Side-chain changes in a nanobody against a Frankia DUF4345 protein

The target was a DUF4345 domain-containing protein from Frankia, possibly a single domain of it: MDDDRERRLAILCQLTGATCVAISAFHLALGTNRTVLGAGDVTASVDSHERFVLTIFGGYGLAWLRAARGRPVAVDEVRALSALMAAGGASRLISLAHRGRPHWFHLLLAGVEFALPAATIALTHGELPAGTRDVRPREDGAIA

The starting nanobody, numbered sequentially along its chain, was: EVQLVESGGGLVQAGGSLRLSCVASGISLSPLGVAWYRQPPGNERDWVATINIVDTDDADSVKGRFTVSRDNAKNTLYLQMNSLEPEDTATYYCWDELHDIWGQGTLVTVSS

Folding the sequences together gives this model.
């Protein structure tokens, strides 16, 4: 089996998780007005809602990191987390349909939120659940 | 030069303890995942433990006996090995997953 795909998957999961945690921390530290680009002055109700949602998003980031802590990577968990990200991206399309074009940064995020699930599918395609994957083949000539 | 250097291996009696160190030079250890693997004599390299930004995990064969940790100020990954068994005899390697760099290994021999 391709050990390089396992490594790339693990890196992708960890970058995704770390990014989600960082976004959560950044939004909570600076507040909704400063972190949601294009928002302007939001009401207290919106701010309260956003802080709760971003806290849960941080937990989502932790789940990505936990899925990549062992070897082999927990593929079933990664696929579930990816499906949630794609669903989140799709929900932005509902906003676009009802409210029109947001600040360009949110369109960028929608692109990322579909691209990451596509990448995890590509990295996990054709592999059995984690309990049946072979360990990395040994090739001593690669040590150095 | 960029390298990882393991140390702390040696001969130890069953039930004993060792602490392995892996010092990175030329780069900072990846903030993502860094891991310990081991290669028993005549066998394939096996995963032992990983530490990432928020948590650690370890193989079932070492669960509860080995603890991975890191000290970013010293650019060092550690493996605390307790309750050692003869089956733990192997060359231990550290691995920086992001940079795809392996150390040269340190031999641990556990005698009966």
């Amino acid at each position: 089996m391709d050990d390089d795909r396992e490594r790339r998957l693990a890196i992708l999961c960890q970058l995704t998780g770390a990014t989600c945690v960082a976004i959560s921390a950044f939004h909570l530290a600076l507040g909704t007005n400063r972190t949601v680009l294009g928002a302007g002055d939001v009401t207290a109700s919106v701010d309260s809602h956003e802080r709760f949602v971003l806290t849960i998003f941080g937990g989502y980031g932790l789940a990505w990191l936990r899925a990549a802590r062992g070897r082999p990577v927990a593929v079933d968990e990664v696929r579930a987390l990816s499906a949630l990200m794609a669903a989140g991206g799709a929900s932005r399309l509902i906003s676009l349909a009802h409210r029109g074009r947001p600040h360009w940064f949110h369109l960028l995020l929608a692109g990322v939120e579909f691209a990451l699930p596509a990448a995890t599918i590509a990295l996990t395609h054709g592999e059995l659940p984690a309990g049946t994957r072979d360990v990395r083949p040994r090739e001593d000539g690669a040590i150095a | 030069e960029v390298q990882l250097v393991e140390s702390g291996g040696g001969l130890v009696q069953a039930g004993g303890s060792l602490r392995l160190s892996c010092v990175a030079s030329g780069i900072s250890l990846s903030p993502l995942g860094v891991a310990w693997y081991r290669q028993p004599p005549g066998n394939e390299r096996d995963w032992v433990a990983t530490i990432n930004i928020v948590d650690t995990d370890d193989a079932d064969s070492v669960k509860g006996r080995f603890t991975v940790s890191r000290d970013n100020a010293k650019n060092t990954l550690y493996l605390q090995m307790n309750s050692l068994e003869p089956e733990d005899t192997a060359t231990y390697y550290c691995w920086d997953e992001l940079h795809d760099i392996w150390g040269q290994g340190t031999l641990v021999t556990v005698s009966s």

All structures and effects on binding were computed, not measured.

The first trial changed the starting design, the initial reference, by T56->S/H99->R. T56 in CDR2 only grazed target R69, and H99 in CDR3 grazed target R7. The calculation favored the variant, which became the reference. The pose shifted, but both new side chains stayed in marginal contact with the same arginines, leaving the gain unexplained.

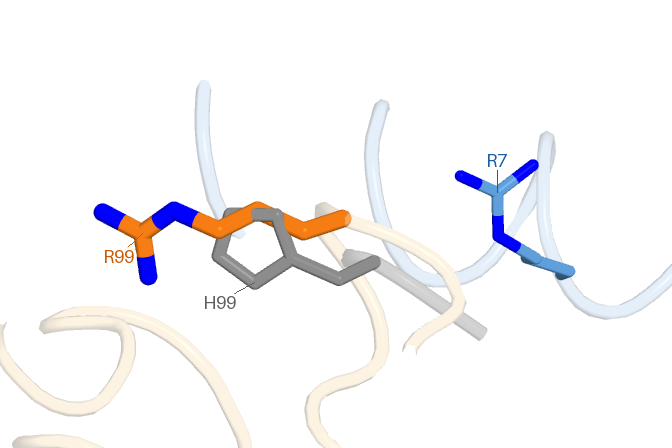
H99->R beside target R7, with the old side chain in gray, the new one in orange and the target in blue. In every panel, a dashed line is a polar contact in that particular model; the text goes by what most predictions agree on, which may be fewer bonds.

In L32->M/D55->S/D57->Y, the CDR1 leucine had rested against target Q14 and L15. The CDR2 aspartates had formed salt bridges, D55 with target R66 and R69, and D57 with target R69 and R133. Predicted affinity was much lower, and the reference stood. The variant could not be placed reliably on the target. Stripping negative charge from such an arginine-rich surface was a likely cause, although the methionine may have contributed.

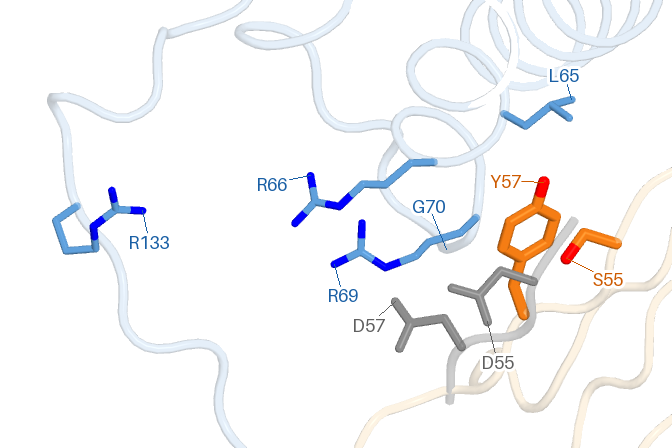
D57->Y and D55->S with target L65, R66, R69, G70 and R133.

P31->F/S56->T replaced a CDR1 proline that had no consistent target contact and a serine that brushed target R69. The variant was expected to be a weaker binder and was set aside. The pose moved, yet F31 found no lasting partner and T56 still only brushed the arginine. The contacts offered no explanation, though losing a rigid proline could have altered the loop.

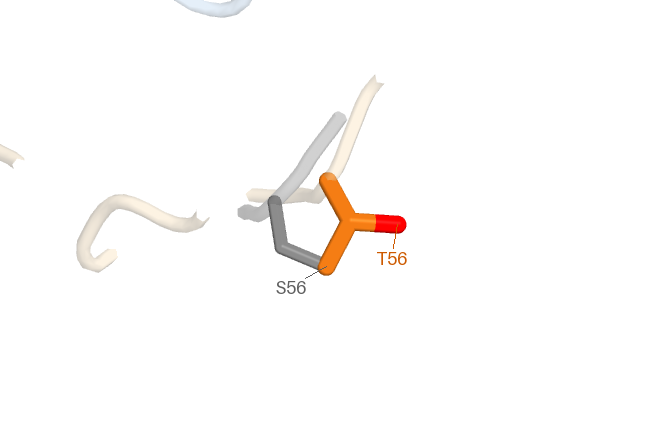
S56->T, with no target residue near enough to be drawn.

The next trial, T50->W/I53->F, involved CDR2 residues that lay against target R69 and L65, respectively. It was strongly disfavored by the calculation, and neither change was kept. No dependable pose emerged, perhaps because the aromatic rings needed more room than this part of the interface allowed.

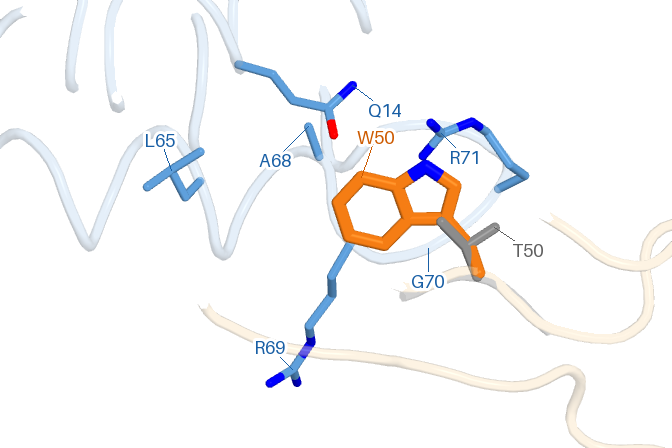
T50->W, superimposed on the reference pose, with target Q14, L65 and A68 through R71.

V34->L/I53->L/R99->H touched all three CDRs. V34 had no steady contact with the target, I53 packed against target L65, and R99 skimmed target R7. The changes were predicted to stabilize the complex, and this variant became the reference. L34 likewise had no steady contact, L53 lightly touched target A18 and L65, and H99 skimmed the same arginine. Direct contacts did not account for the gain. Better packing within the nanobody, or one less positive charge near the target's arginines, might have helped.

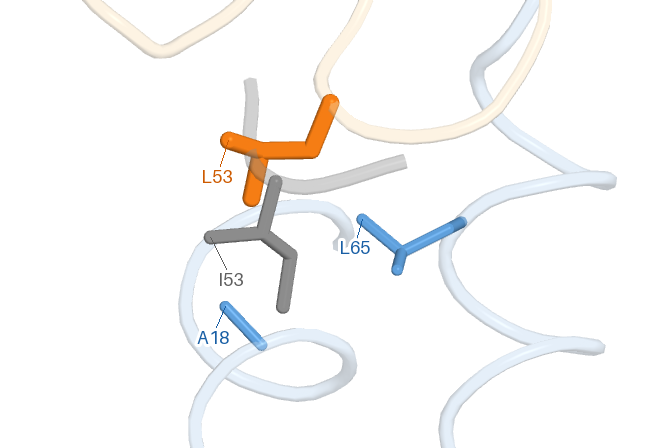
I53->L near target A18 and L65.

D57->N/H99->R altered an aspartate that lay against target R69 and G70 and formed a salt bridge with that arginine, along with the histidine at the fringe of target R7. A much weaker binder was predicted, so the reference was retained. N57 still leaned on target R69 but lost the salt bridge, and R99 remained peripheral. Binder S56 gained a backbone hydrogen bond to target R69, while binder T50 lost its packing there. Since asparagine is close to aspartate in shape, charge was the likely issue, with both changes making the binder more positive against a positive surface.

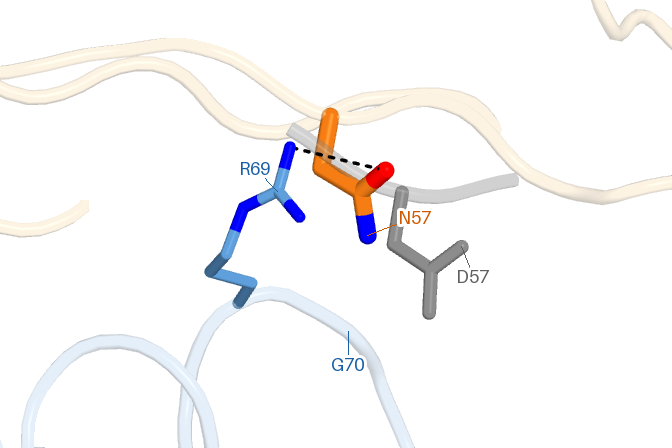
D57->N with target R69 and G70.

Before L32->T/N52->R/D57->K, L32 packed against target Q14 and L15, N52 in CDR2 hydrogen-bonded to the backbone of target L65, and D57 paired with target R69. The calculation heavily disfavored the combination, and it was dropped. Its binding mode was uncertain. Placing long cationic side chains near target R69 probably turned attraction into repulsion, and threonine offered less nonpolar surface than leucine.

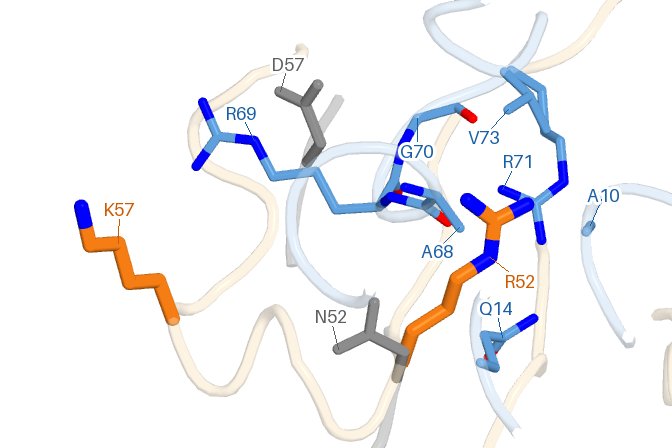
N52->R and D57->K, overlaid on the reference pose, with target residues including Q14, A68, R69, G70 and R71.

L53->Y/H99->S exchanged residues with only light contacts, L53 to target A18 and L65, and H99 to target R7. Predicted affinity fell sharply, and the reference stayed in place. Y53 had no stable contact with the target, while S99 grazed the arginine as before. So small a loss of contact hardly explained the size of the effect, although a poor fit for aromatic rings at position 53 would agree with the earlier phenylalanine variant.

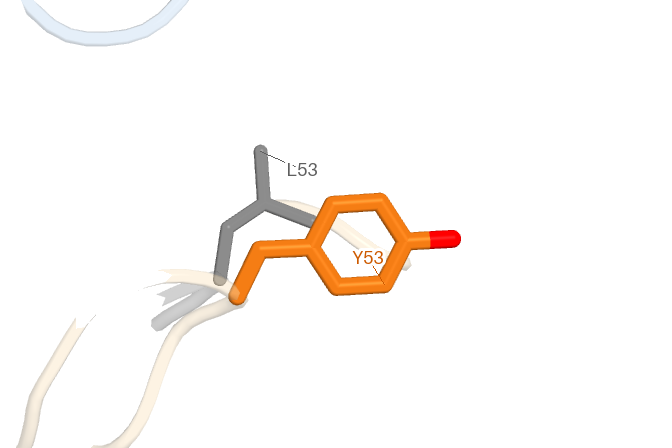
L53->Y, with the old binder laid onto the new pose and no target residue close enough to show.

In G33->T/H99->N, the CDR1 glycine had hydrogen-bonded to target Q14 through its backbone, and the histidine had just reached target R7. The variant was expected to be a stronger binder and took over as the reference. T33 kept the backbone bond and added a side-chain hydrogen bond to target Q14, while N99 stayed marginal. Binder T50 traded packing on target R69 for a hydrogen bond to its backbone, and binder E97 now packed against target R7. The threonine hydroxyl, well suited to a glutamine amide, was the most plausible source of the gain, though it was not tested alone.

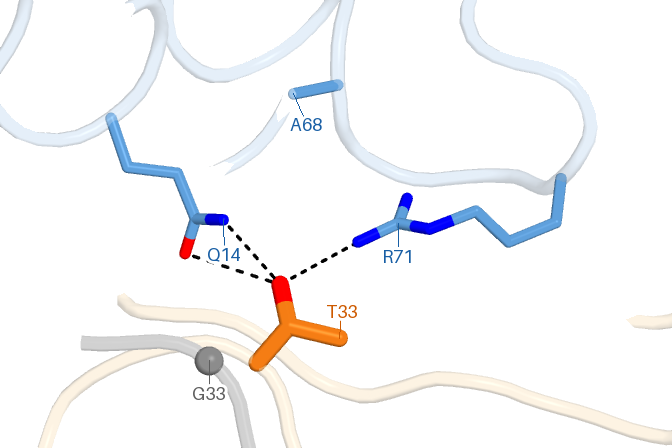
G33->T with target Q14, A68 and R71.

T33->P/N52->H replaced residues that hydrogen-bonded to target Q14 and to the backbone of target L65, respectively. The pair was predicted to destabilize the complex severely and was not adopted. No convincing pose was found. Proline has neither a hydroxyl nor a backbone NH, and the larger histidine may have been unable to reproduce the asparagine's bonding geometry.

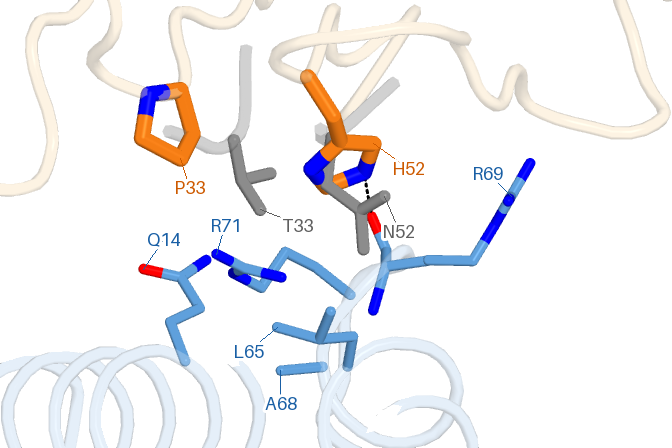
N52->H and T33->P with target Q14, L65, A68, R69 and R71.

L98->W/N99->Q lay within CDR3, where L98 packed against target I11 and bonded through its backbone to target R7, which N99 only brushed. Predicted affinity was lower, leaving the reference unchanged. W98 preserved the leucine's contacts and also reached target L15, Q99 stayed peripheral, and the pose shifted. The extra nonpolar contact may have come at the cost of a poorer fit overall.

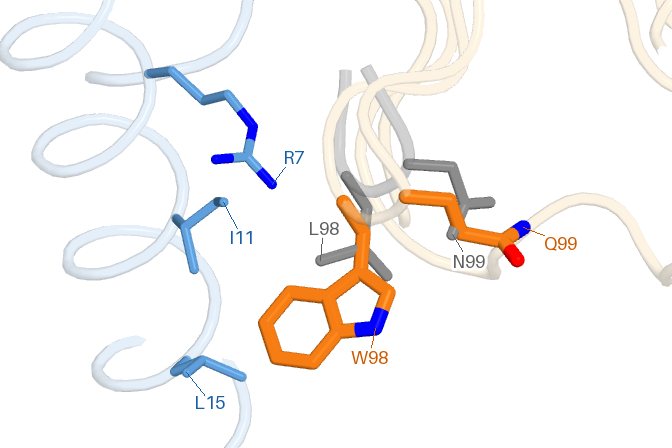
L98->W and N99->Q with target R7, I11 and L15.

The following trial was T33->A/D100->N. T33 hydrogen-bonded to target Q14, and D100 in CDR3 lay against target R7 and formed a salt bridge with target R136. The calculation disfavored the variant by a wide margin, and it was discarded. In a shifted pose, A33 merely grazed target Q14 and R71, and N100 kept the packing without the salt bridge. The binder also lost the hydrogen bonds from T50 to target R69 and from E97 to target Q14, and the salt bridge from D55 to target R66. Removing the hydroxyl and the charge apparently loosened a wider polar network.

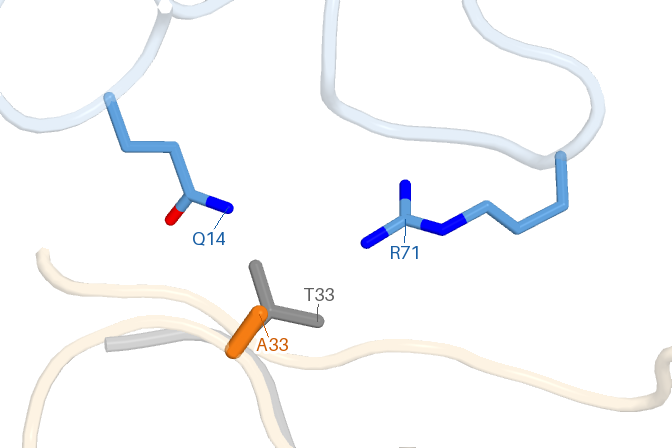
T33->A, with the old binder laid onto the new pose, beside target Q14 and R71.

T33->L/E97->P/D100->L again altered the partners of target Q14 and R136, together with E97 in CDR3. This glutamate packed against target R7, bonded to it through the backbone, hydrogen-bonded to target Q14 and formed a salt bridge with target R71. The variant was expected to bind far more weakly, and the reference held. Its position on the target was unresolved. Nonpolar side chains could not supply the salt bridges or side-chain hydrogen bonds, and proline may also have distorted the loop.

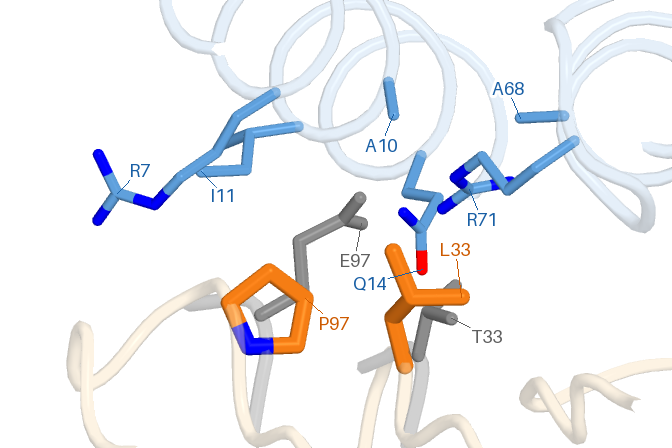
E97->P and T33->L, superimposed on the reference pose, with target R7, A10, I11, Q14, A68 and R71.

With N52->Y/D100->S, the residues replaced were the asparagine bonded to the backbone of target L65 and the aspartate paired with target R136. A large destabilization of the complex was predicted, and neither change was carried forward. The model gave no trustworthy pose. Tyrosine, like arginine and histidine before it, may have been too large for position 52, and serine had no charge to offer the target arginine.

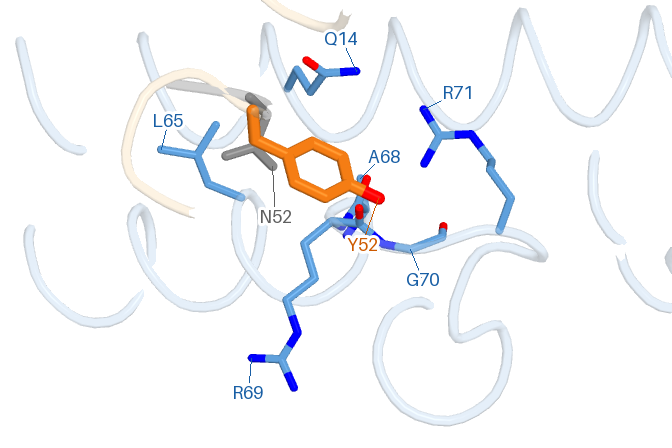
N52->Y, overlaid on the reference pose, with target Q14, L65 and A68 through R71.

D57->K/E97->V/L98->M concerned the acidic partners of target R69 and R71 and the leucine resting on target I11. Predicted affinity dropped steeply, so the reference remained. The variant had no well-defined placement. Methionine was a fairly conservative substitute, which left the reversal of one negative charge and the removal of another as the likelier causes.

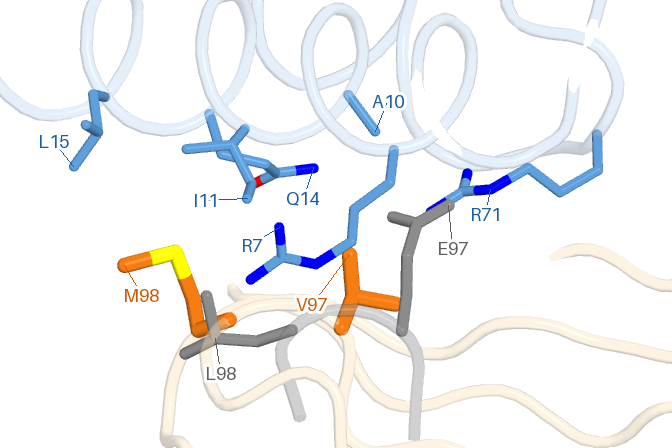
E97->V and L98->M with target R7, A10, I11, Q14, L15 and R71.

In V54->L/L98->D, both original residues met nonpolar side chains on target helices, V54 in CDR2 contacting L62 and L65, and L98 contacting I11. The result was strongly disfavored by the calculation and was not kept. No reliable complex was modelled. A carboxylate against target I11 would be costly to desolvate despite the nearby arginine, and the longer leucine at position 54 may have crowded its site.

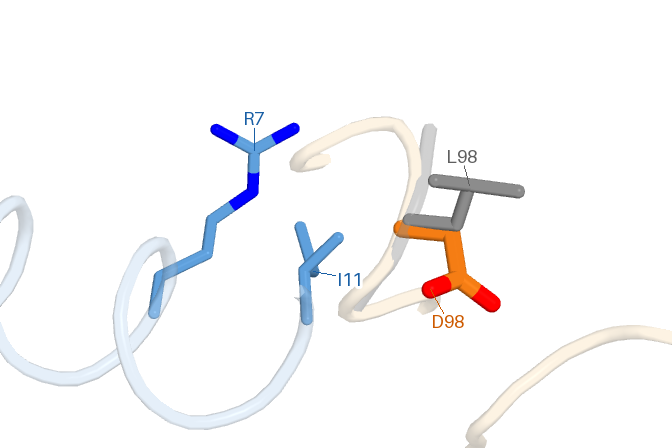
L98->D, superimposed on the reference pose, with target R7 and I11.

The best design overall came from the ninth trial and differed from the start by G33->T/V34->L/I53->L/T56->S/H99->N. Its interface was modelled with confidence, and its predicted affinity was much higher than that of the starting design.

Its sequence was: EVQLVESGGGLVQAGGSLRLSCVASGISLSPLTLAWYRQPPGNERDWVATINLVDSDDADSVKGRFTVSRDNAKNTLYLQMNSLEPEDTATYYCWDELNDIWGQGTLVTVSS

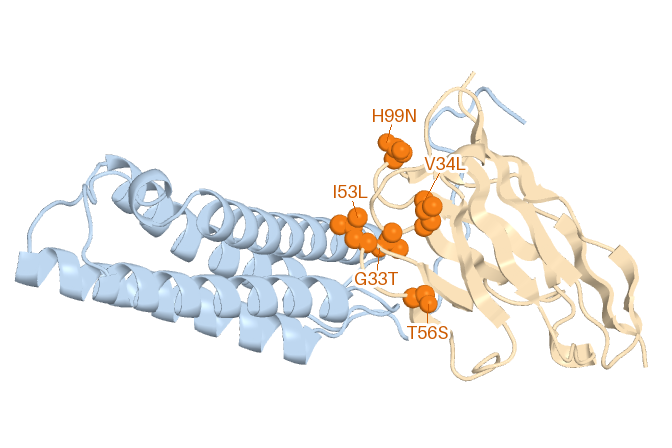
The whole final complex, with the target in pale blue, the binder in pale orange and the side chains that differ from the start as orange spheres.

Against this arginine-rich site, the predictions favored acidic side chains at binder positions 55, 57, 97 and 100, paired with target R66, R69, R71 and R136. They favored compact polar residues for hydrogen bonding, with T33 facing target Q14, and T50 and N52 meeting the backbone of target R69 and L65. Moderately sized aliphatic residues suited the helical surfaces, with L32 on target Q14 and L15, V54 on target L62 and L65, and L98 on target I11. Binder Y37, R45, W47, W95 and W102, which were never varied, completed the interface around target R7, G70, R71, G131 and R133. Positions 56 and 99 were peripheral and accommodated more than one residue type.

Because changes always came in combination, the role of any single position remained an inference. Taken together, the predictions argued against neutralizing or reversing the acidic residues, giving up the hydroxyl at position 33, introducing large side chains at position 52 or aromatic rings at positions 50, 53 and 98, and placing a charge against target I11.